# Nanobody design review: a DUF2285 domain target

The target is a DUF2285 domain-containing protein from Alphaproteobacteria, and the sequence used may cover just one domain of it. The site is mostly helical, with an exposed hydrophobic patch beside a run of acidic residues.

Target sequence: MRIKAELEPDIQDEAPTVSALTDYDRLHVVTYMRLLDSLEDPTATWEEACQLVLRIDPAREPARARRAYDTHLTRARWMTESGYADLLREARLH

Starting nanobody: EVQLVESGGGVVQPGGSLRLSCAASGFTISSKATYWYRQAAGIERELIASIFSNGIKHYVDSVKGRFTISRDNSENTMYLQMNSLRAEDTGLYYCAKRKSKRDFLLPPGDETLYWGQGTLVTVSS

This is the structural model for those sequences.
């Protein structure tokens, strides 16, 4: 069964934490990509990313918003092939 | 003017390999995230791989382990190495770049991305 990523899928309060790829992850590949993109803009805030990518209002629901942001960003990083340690090694390559 | 030019597509048997190139002009390939998308007949373009300015790579599940995104900053070119190709990989392959640094605020699409013209990959026996 092939699960296709959605542009604006429904967001759960917490991303998966299991060490295997889930159907939720397959649906949220674009969500994860957009979260990683937000880190490339030094003027972007976690509140903006949460509001606009996750569609959870941090002013109205601050605890839910922080939890959703932190878990989905952690999941996005887990899904990358390079990982944090590989990122440092990549900076040395030509 | 930002331009992206894909090349390297062709016809290949299942299990074969191809290497796609995306030559960039109008920006430095390593300065922003760049992406590979593909489009099979009758469906919308789908994201398959990303490489971010810091070198982090992101893949969809269907290509992970078979495809490798990379770039060569001296040639200002992004690559997609495609191994173990399957019939389902057939499609038009595009490279893409966000138009603005804040485009993460909007879903990816024609209004938010620059696209190349695409290069056709056909996997058939």
């Amino acid at each position: 069964m092939r699960i296709k990523a959605e542009l604006e899928p429904d967001i759960q309060d917490e991303a998966p934490t299991v060490s295997a790829l889930t159907d939720y992850d397959r649906l949220h590949v674009v969500t994860y990509m957009r979260l990683l993109d937000s880190l490339e803009d030094p003027t972007a805030t976690w509140e903006e990313a949460c509001q606009l990518v996750l569609r959870i209002d941090p002013a109205r629901e601050p605890a839910r918003a922080r939890r959703a942001y932190d878990t989905h960003l952690t999941r996005a990083r887990w899904m990358t092939e390079s990982g944090y340690a590989d990122l440092l090694r990549e900076a040395r390559l030509h | 003017e930002v331009q992206l030019v894909e090349s390297g597509g062709g016809v290949v048997q299942p299990g074969g390999s191809l290497r796609l190139s995306c030559a960039a002009s109008g920006f430095t390939i390593s300065s922003k995230a760049t992406y590979w998308y593909r489009q099979a007949a009758g469906i919308e373009r789908e994201l398959i791989a990303s490489i971010f300015s810091n070198g982090i790579k992101h893949y969809v599940d269907s290509v992970k382990g078979r495809f490798t995104i990379s770039r060569d900053n001296s040639e200002n070119t992004m690559y997609l190495q495609m191994n173990s190709l399957r019939a389902e990989d057939t499609g038009l392959y595009y490279c893409a770049k966000r138009k603005s640094k804040r485009d993460f605020l909007l879903p990816p699409g024609d209004e938010t991305l620059y696209w190349g013209q695409g290069t056709l990959v056909t996997v058939s026996s």

All structures and outcomes here come from a model that predicts structure, so real binding may differ. Residues are numbered sequentially along each chain, without an antibody numbering scheme.

At the start, the binder's CDR1 and CDR2 lie along the target from V29 to E40, with CDR2 also reaching target M79 to E81. CDR3 covers target residues between R34 and L52 and extends to L7 and E8. Each mutant alters the binder and is compared with the working design, the best one so far.

1. Y to H at position 35, together with L to K at position 105, performs about as well as the working design in silico, and neither change is kept. Binder H35 still rests on target M33 but loses the tyrosine's hydrogen bond to target D37. Binder K105 keeps the backbone hydrogen bond to target R34 and the contact with target L52, and adds a salt bridge to target E48. The loss and gain may cancel, or both may be minor.

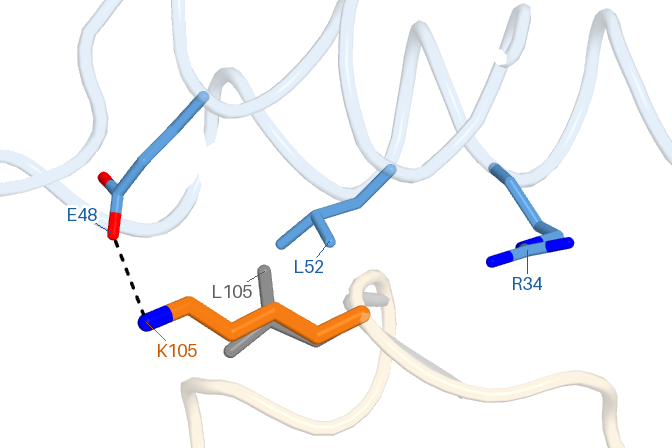
L to K at binder position 105, with the old side chain in gray, the new one in orange and target R34, E48 and L52 in blue. Throughout, dashed lines are the polar contacts of just the one model drawn; the text goes by what most predictions agree on, which may be fewer bonds.

2. H to Y at position 58, paired with R to N at position 98, is strongly disfavored by the calculation. Binder H58 lies against target V29, M33 and M79 and hydrogen-bonds to the V29 backbone, while binder R98 forms a salt bridge with target D37. The mutant cannot be placed reliably on the target. Neutral asparagine cannot supply that bridge, but either change could be responsible.

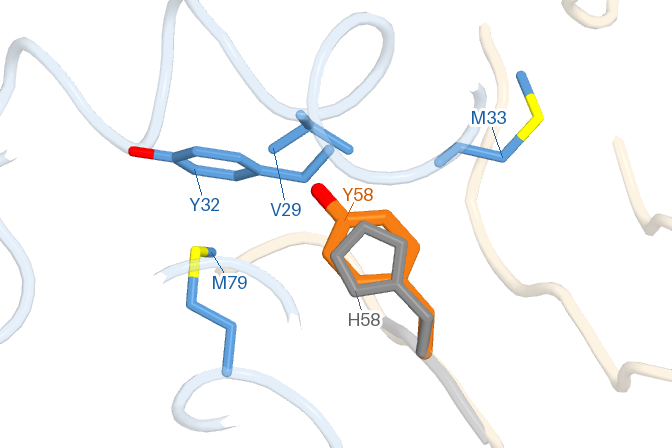
H to Y at binder position 58, overlaid on the earlier design's pose beside target V29, Y32, M33 and M79.

3. With Y to D at position 35, the mutant underperforms in silico. The binder's tyrosine covers target M33 and hydrogen-bonds to target D37, and the model finds no dependable arrangement for its replacement. Aspartate probably leaves the methionine poorly covered while bringing a negative charge toward another.

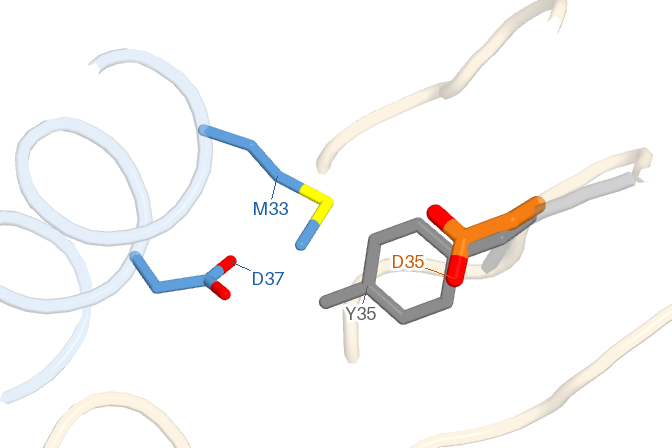
Y to D at binder position 35, with target M33 and D37.

4. K to Y at position 32 underperforms the working design by a wide margin in silico. Binder K32 only grazes target E40, and the mutant's placement is uncertain. Losing a positive charge near an acidic surface may matter, but so light a contact does not explain the size of the drop.

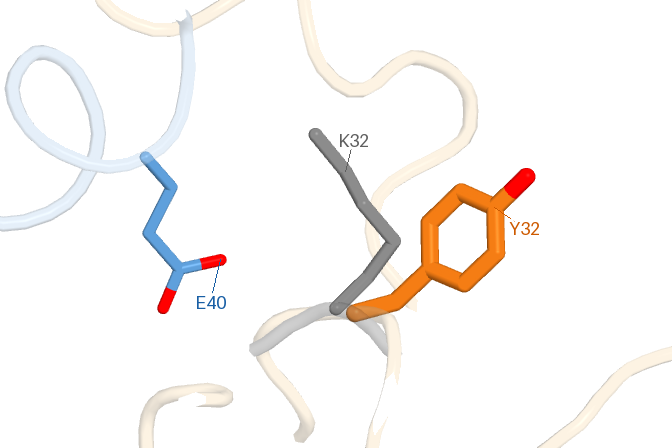
K to Y at binder position 32, superimposed on the earlier design's pose near target E40.

5. Y to V at position 35 is heavily disfavored by the calculation. No trustworthy complex emerges. Valine is hydrophobic, but it is probably too short to cover target M33 as tyrosine does, and its side chain cannot hydrogen-bond to target D37. Since the histidine mutant also lacks that bond and holds level, the ring may be the more useful feature, though that mutant carries a second change.

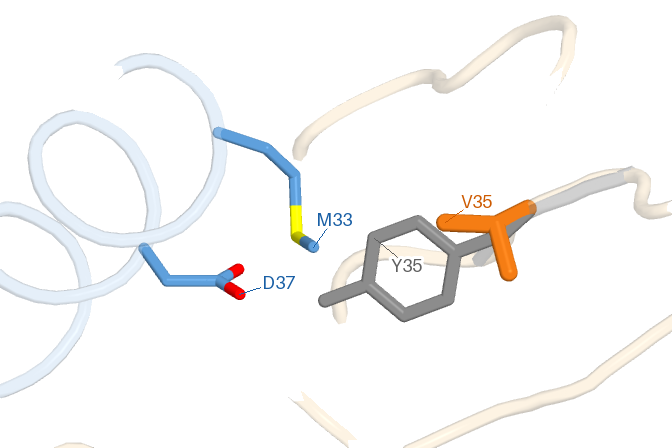
Y to V at binder position 35, laid over the earlier design's pose with target M33 and D37.

6. Changing K to A at position 101 makes little difference to the calculation, so lysine stays. The binder's lysine barely reaches target D41, whereas alanine sits against it. The positive charge here seems dispensable, perhaps because binder R102 already pairs with target D41 and E48.

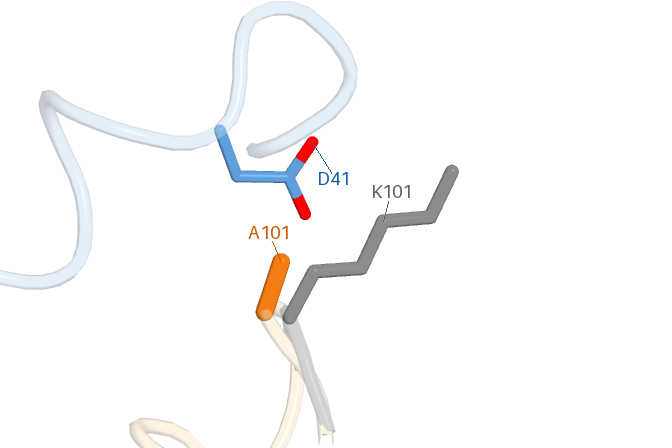
K to A at binder position 101, next to target D41.

7. The mutant with H to R at position 58 and F to M at position 104 greatly underperforms in silico. In the working design, binder H58 meets the hydrophobic patch and binder F104 lies across target D37, S38, A44 and A49. The new contacts cannot be read with confidence. A full charge may suit the patch poorly, and flexible methionine may be a weak substitute for a flat ring, but the effects cannot be separated.

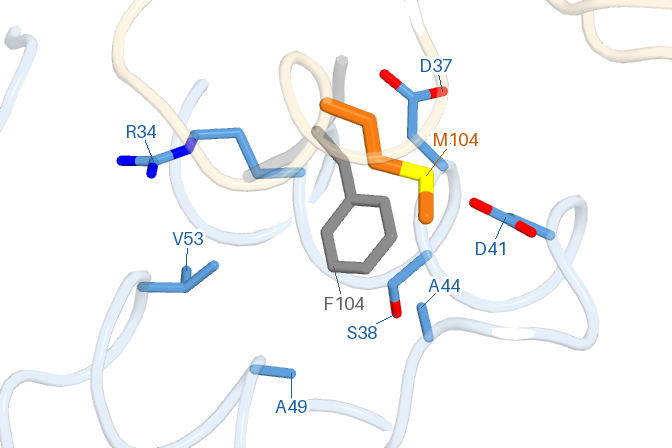
F to M at binder position 104, among target residues including D37, S38, A44 and A49.

8. Y to R at position 35 and F to N at position 52 are, as a pair, strongly disfavored by the calculation. The original binder rings cover adjoining parts of a target helix, with Y35 on target M33 and F52 on target L36, D37 and E40. The model settles on no clear binding mode for the mutant. Lost aromatic packing is a plausible cause, with each position's share unknown.

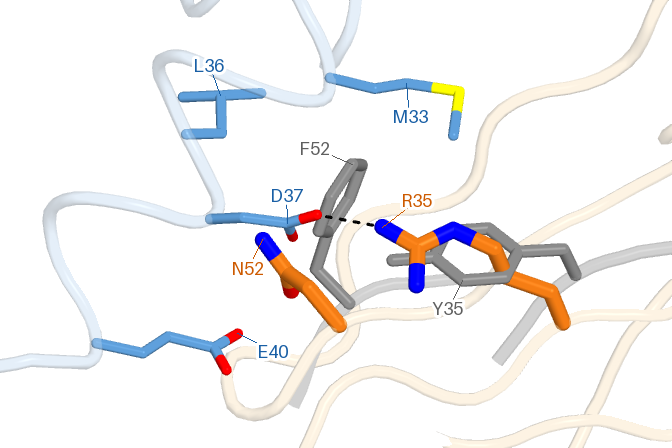
F to N at binder position 52 and Y to R at position 35, with target M33, L36, D37 and E40.

9. Combining K to E at position 32 with P to Y at position 107 gives a mutant that underperforms badly in silico. Binder K32 skims target E40 and binder P107 rests on target E8, but where their replacements sit is unresolved. Glutamate could be repelled by the acidic surface, and trading proline for a bulky tyrosine could reshape CDR3.

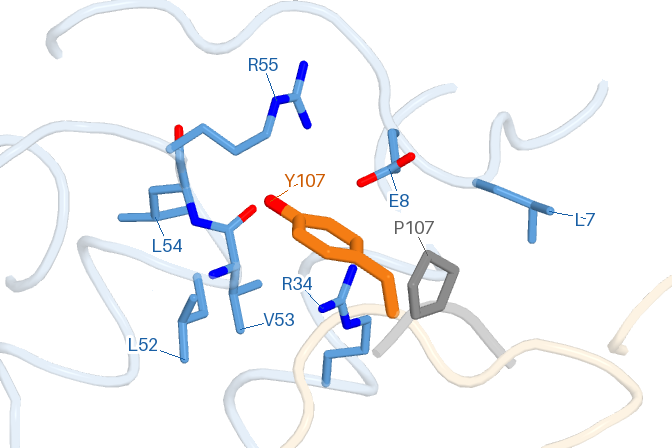
P to Y at binder position 107, overlaid on the earlier design's pose near target L7, E8, R34 and L52 to R55.

10. G to Y at position 55, along with Y to T at position 59, is disfavored by the calculation. Binder G55 has only marginal contact with target E90, as does binder Y59 with target E81, and the mutant has no reliable placement. These contacts explain little, although glycine may allow a CDR2 turn that tyrosine strains.

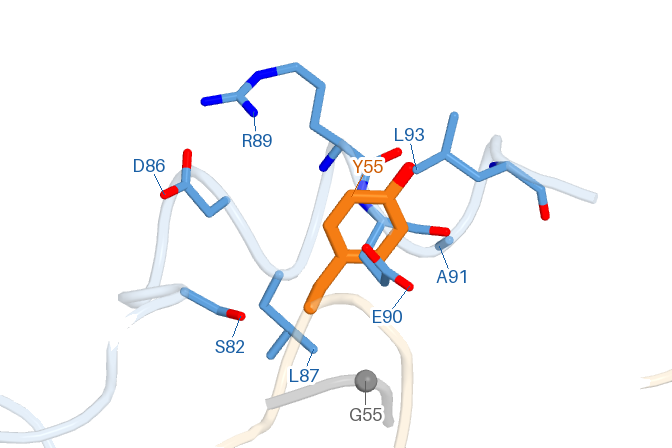
G to Y at binder position 55, set on the earlier design's pose near target residues including D86, L87, R89 and E90.

11. S to K at position 53 comes out roughly level in silico and is not carried forward. The binder's backbone hydrogen bond to target E40 survives, while the serine's side-chain hydrogen bond gives way to lysine packing against the same glutamate. No salt bridge appears despite the opposite charges.

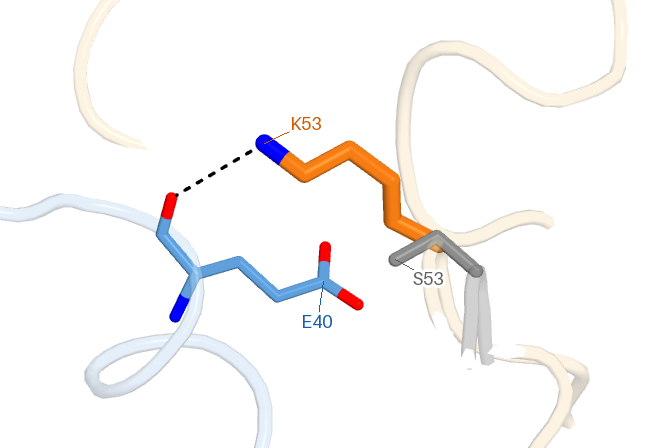
S to K at binder position 53, beside target E40.

12. R to S at position 98 is sharply disfavored by the calculation. Binder R98 lies against target D37 and forms a salt bridge with it, and the serine mutant yields no convincing complex. The bridge probably outweighs any repulsion from nearby target R34. This also fits the poor result for the double mutant with asparagine here.

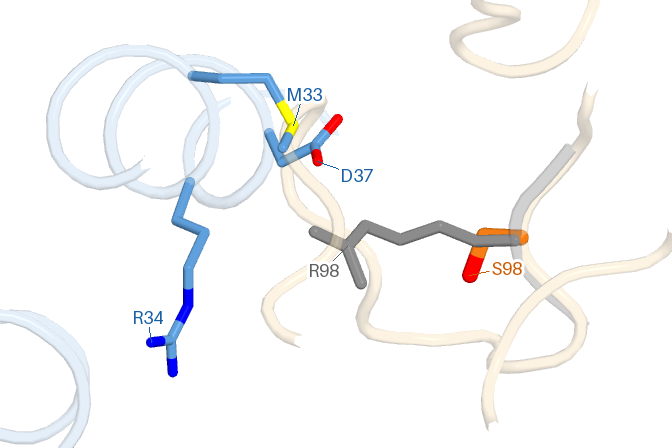
R to S at binder position 98, superimposed on the earlier design's pose with target M33, R34 and D37.

13. H to F at position 58 far outperforms in silico, and this mutant becomes the working design. The binder gives up the histidine's hydrogen bond to the target V29 backbone and its contact with target M33. Phenylalanine keeps target V29 and M79 and also reaches target Y32 and L36. A nonpolar ring likely suits this patch better than a polar one. Tyrosine and arginine are also more polar, but their mutants carry second changes, so they are weak evidence.

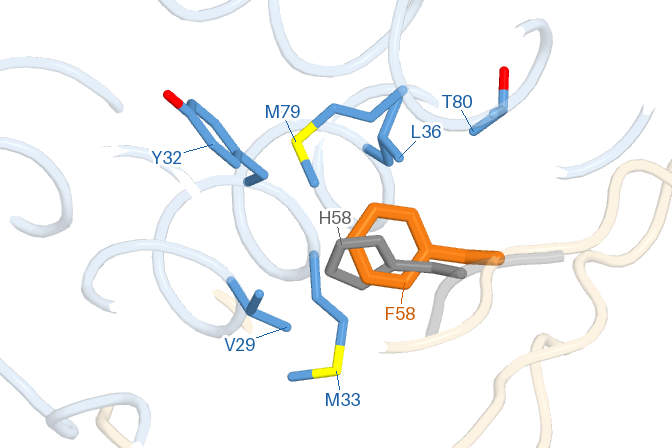
H to F at binder position 58, with target V29, Y32, M33, L36, M79 and T80.

14. K to Y at position 32, now made alongside binder F58, is favored by the calculation and joins the working design. Like lysine, the tyrosine hardly touches target E40, while elsewhere binder F104 gains contact with target V53. The local contacts do not account for the gain. The same change is strongly disfavored in mutant 4, so its effect depends on the rest of the binder, here on position 58.

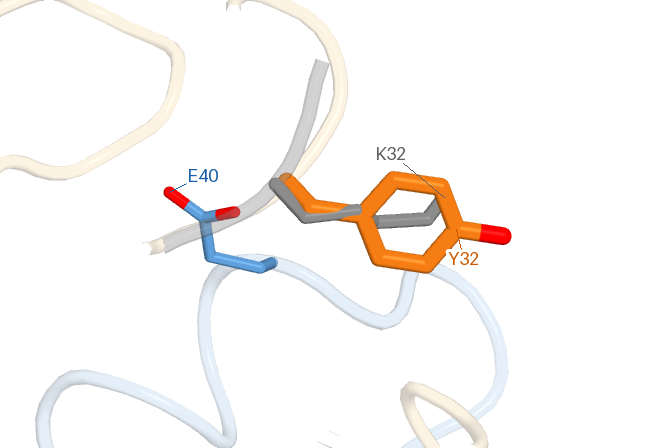
K to Y at binder position 32, near target E40.

15. For L to V at position 106, the calculation shows no clear preference, and leucine remains. Binder L106 makes a backbone hydrogen bond to target R34, whereas valine only brushes that residue. The bond may be expendable because the backbones of binder residues 104 and 105 also hold this arginine.

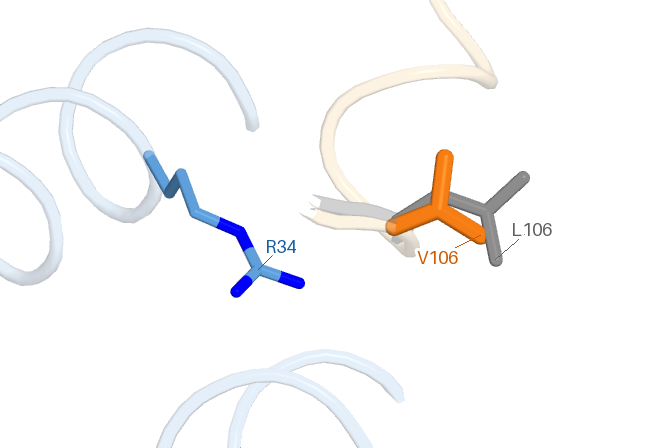
L to V at binder position 106, with target R34.

16. With K to P at position 101 and F to W at position 104, the mutant outperforms the working design in silico, and both changes are kept. Binder K101 by now lies against target D41, which proline scarcely touches. Binder W104 retains the phenylalanine's contacts, adds target D41 and E48, and hydrogen-bonds to that aspartate. Elsewhere, binder R98 gains a salt bridge to target E40, binder K57 settles against target E81, and binder F58 loses target Y32. The larger ring with its hydrogen-bond donor plausibly helps, and proline may stiffen the loop, but neither change is tested alone.

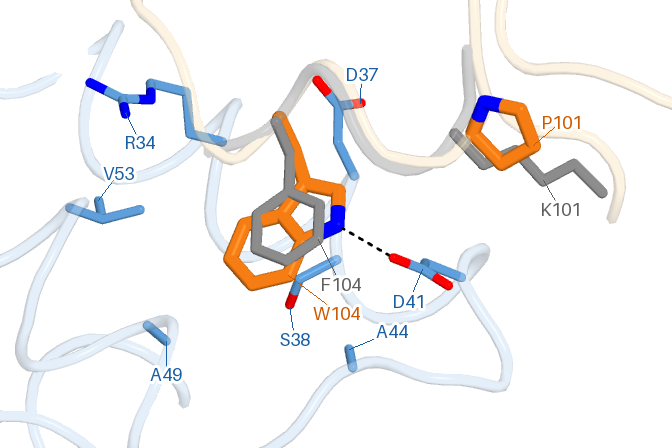
F to W at binder position 104 and K to P at position 101, with target residues including D37, D41, A44, A49 and V53.

The best design overall is mutant 16, which differs from the start by binder Y32, F58, P101 and W104. It far outperforms the starting nanobody in silico, and its interface is predicted with confidence.

Final nanobody: EVQLVESGGGVVQPGGSLRLSCAASGFTISSYATYWYRQAAGIERELIASIFSNGIKFYVDSVKGRFTISRDNSENTMYLQMNSLRAEDTGLYYCAKRKSPRDWLLPPGDETLYWGQGTLVTVSS

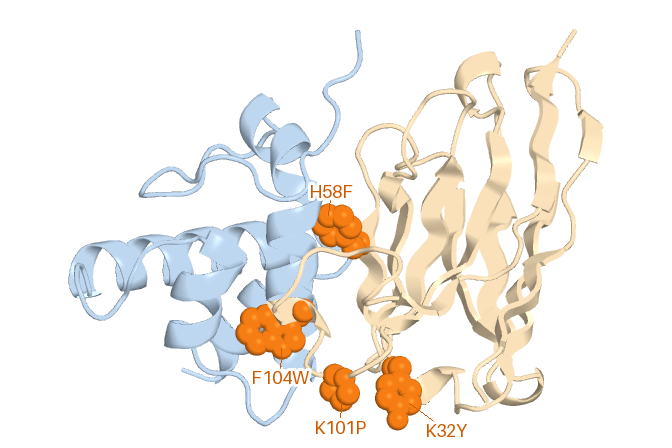
The whole final complex, with the target in pale blue, the binder in pale orange and the side chains that differ from the start as orange spheres.

For this target, the predictions favor aromatic rings over the hydrophobic patch. Phenylalanine at binder position 58, against target V29, M79 and T80, brings the largest gain. Binder position 35 appears to need a ring over target M33, with tyrosine also bonding to target D37. Binder F52 covers target L36, though it is replaced only in a double mutant. In CDR3, the calculation favors tryptophan at 104, reaching target A44, A49 and V53, in combination with proline at 101.

Along the acidic stretch, the predictions favor well-placed positive charge, above all binder R98 against target D37. Binder R102 with target D41 and E48, and binder D61 with target R26, are salt bridges present in both the starting and final models but untested. Lysine at binder position 53 or 101 shows no predicted advantage, and tyrosine at 32 is favored only with F58 present. The calculations argue against valine or aspartate at binder position 35, a small neutral residue at 98 and, less certainly, replacing the rings at 52 and 104 with nonaromatic side chains.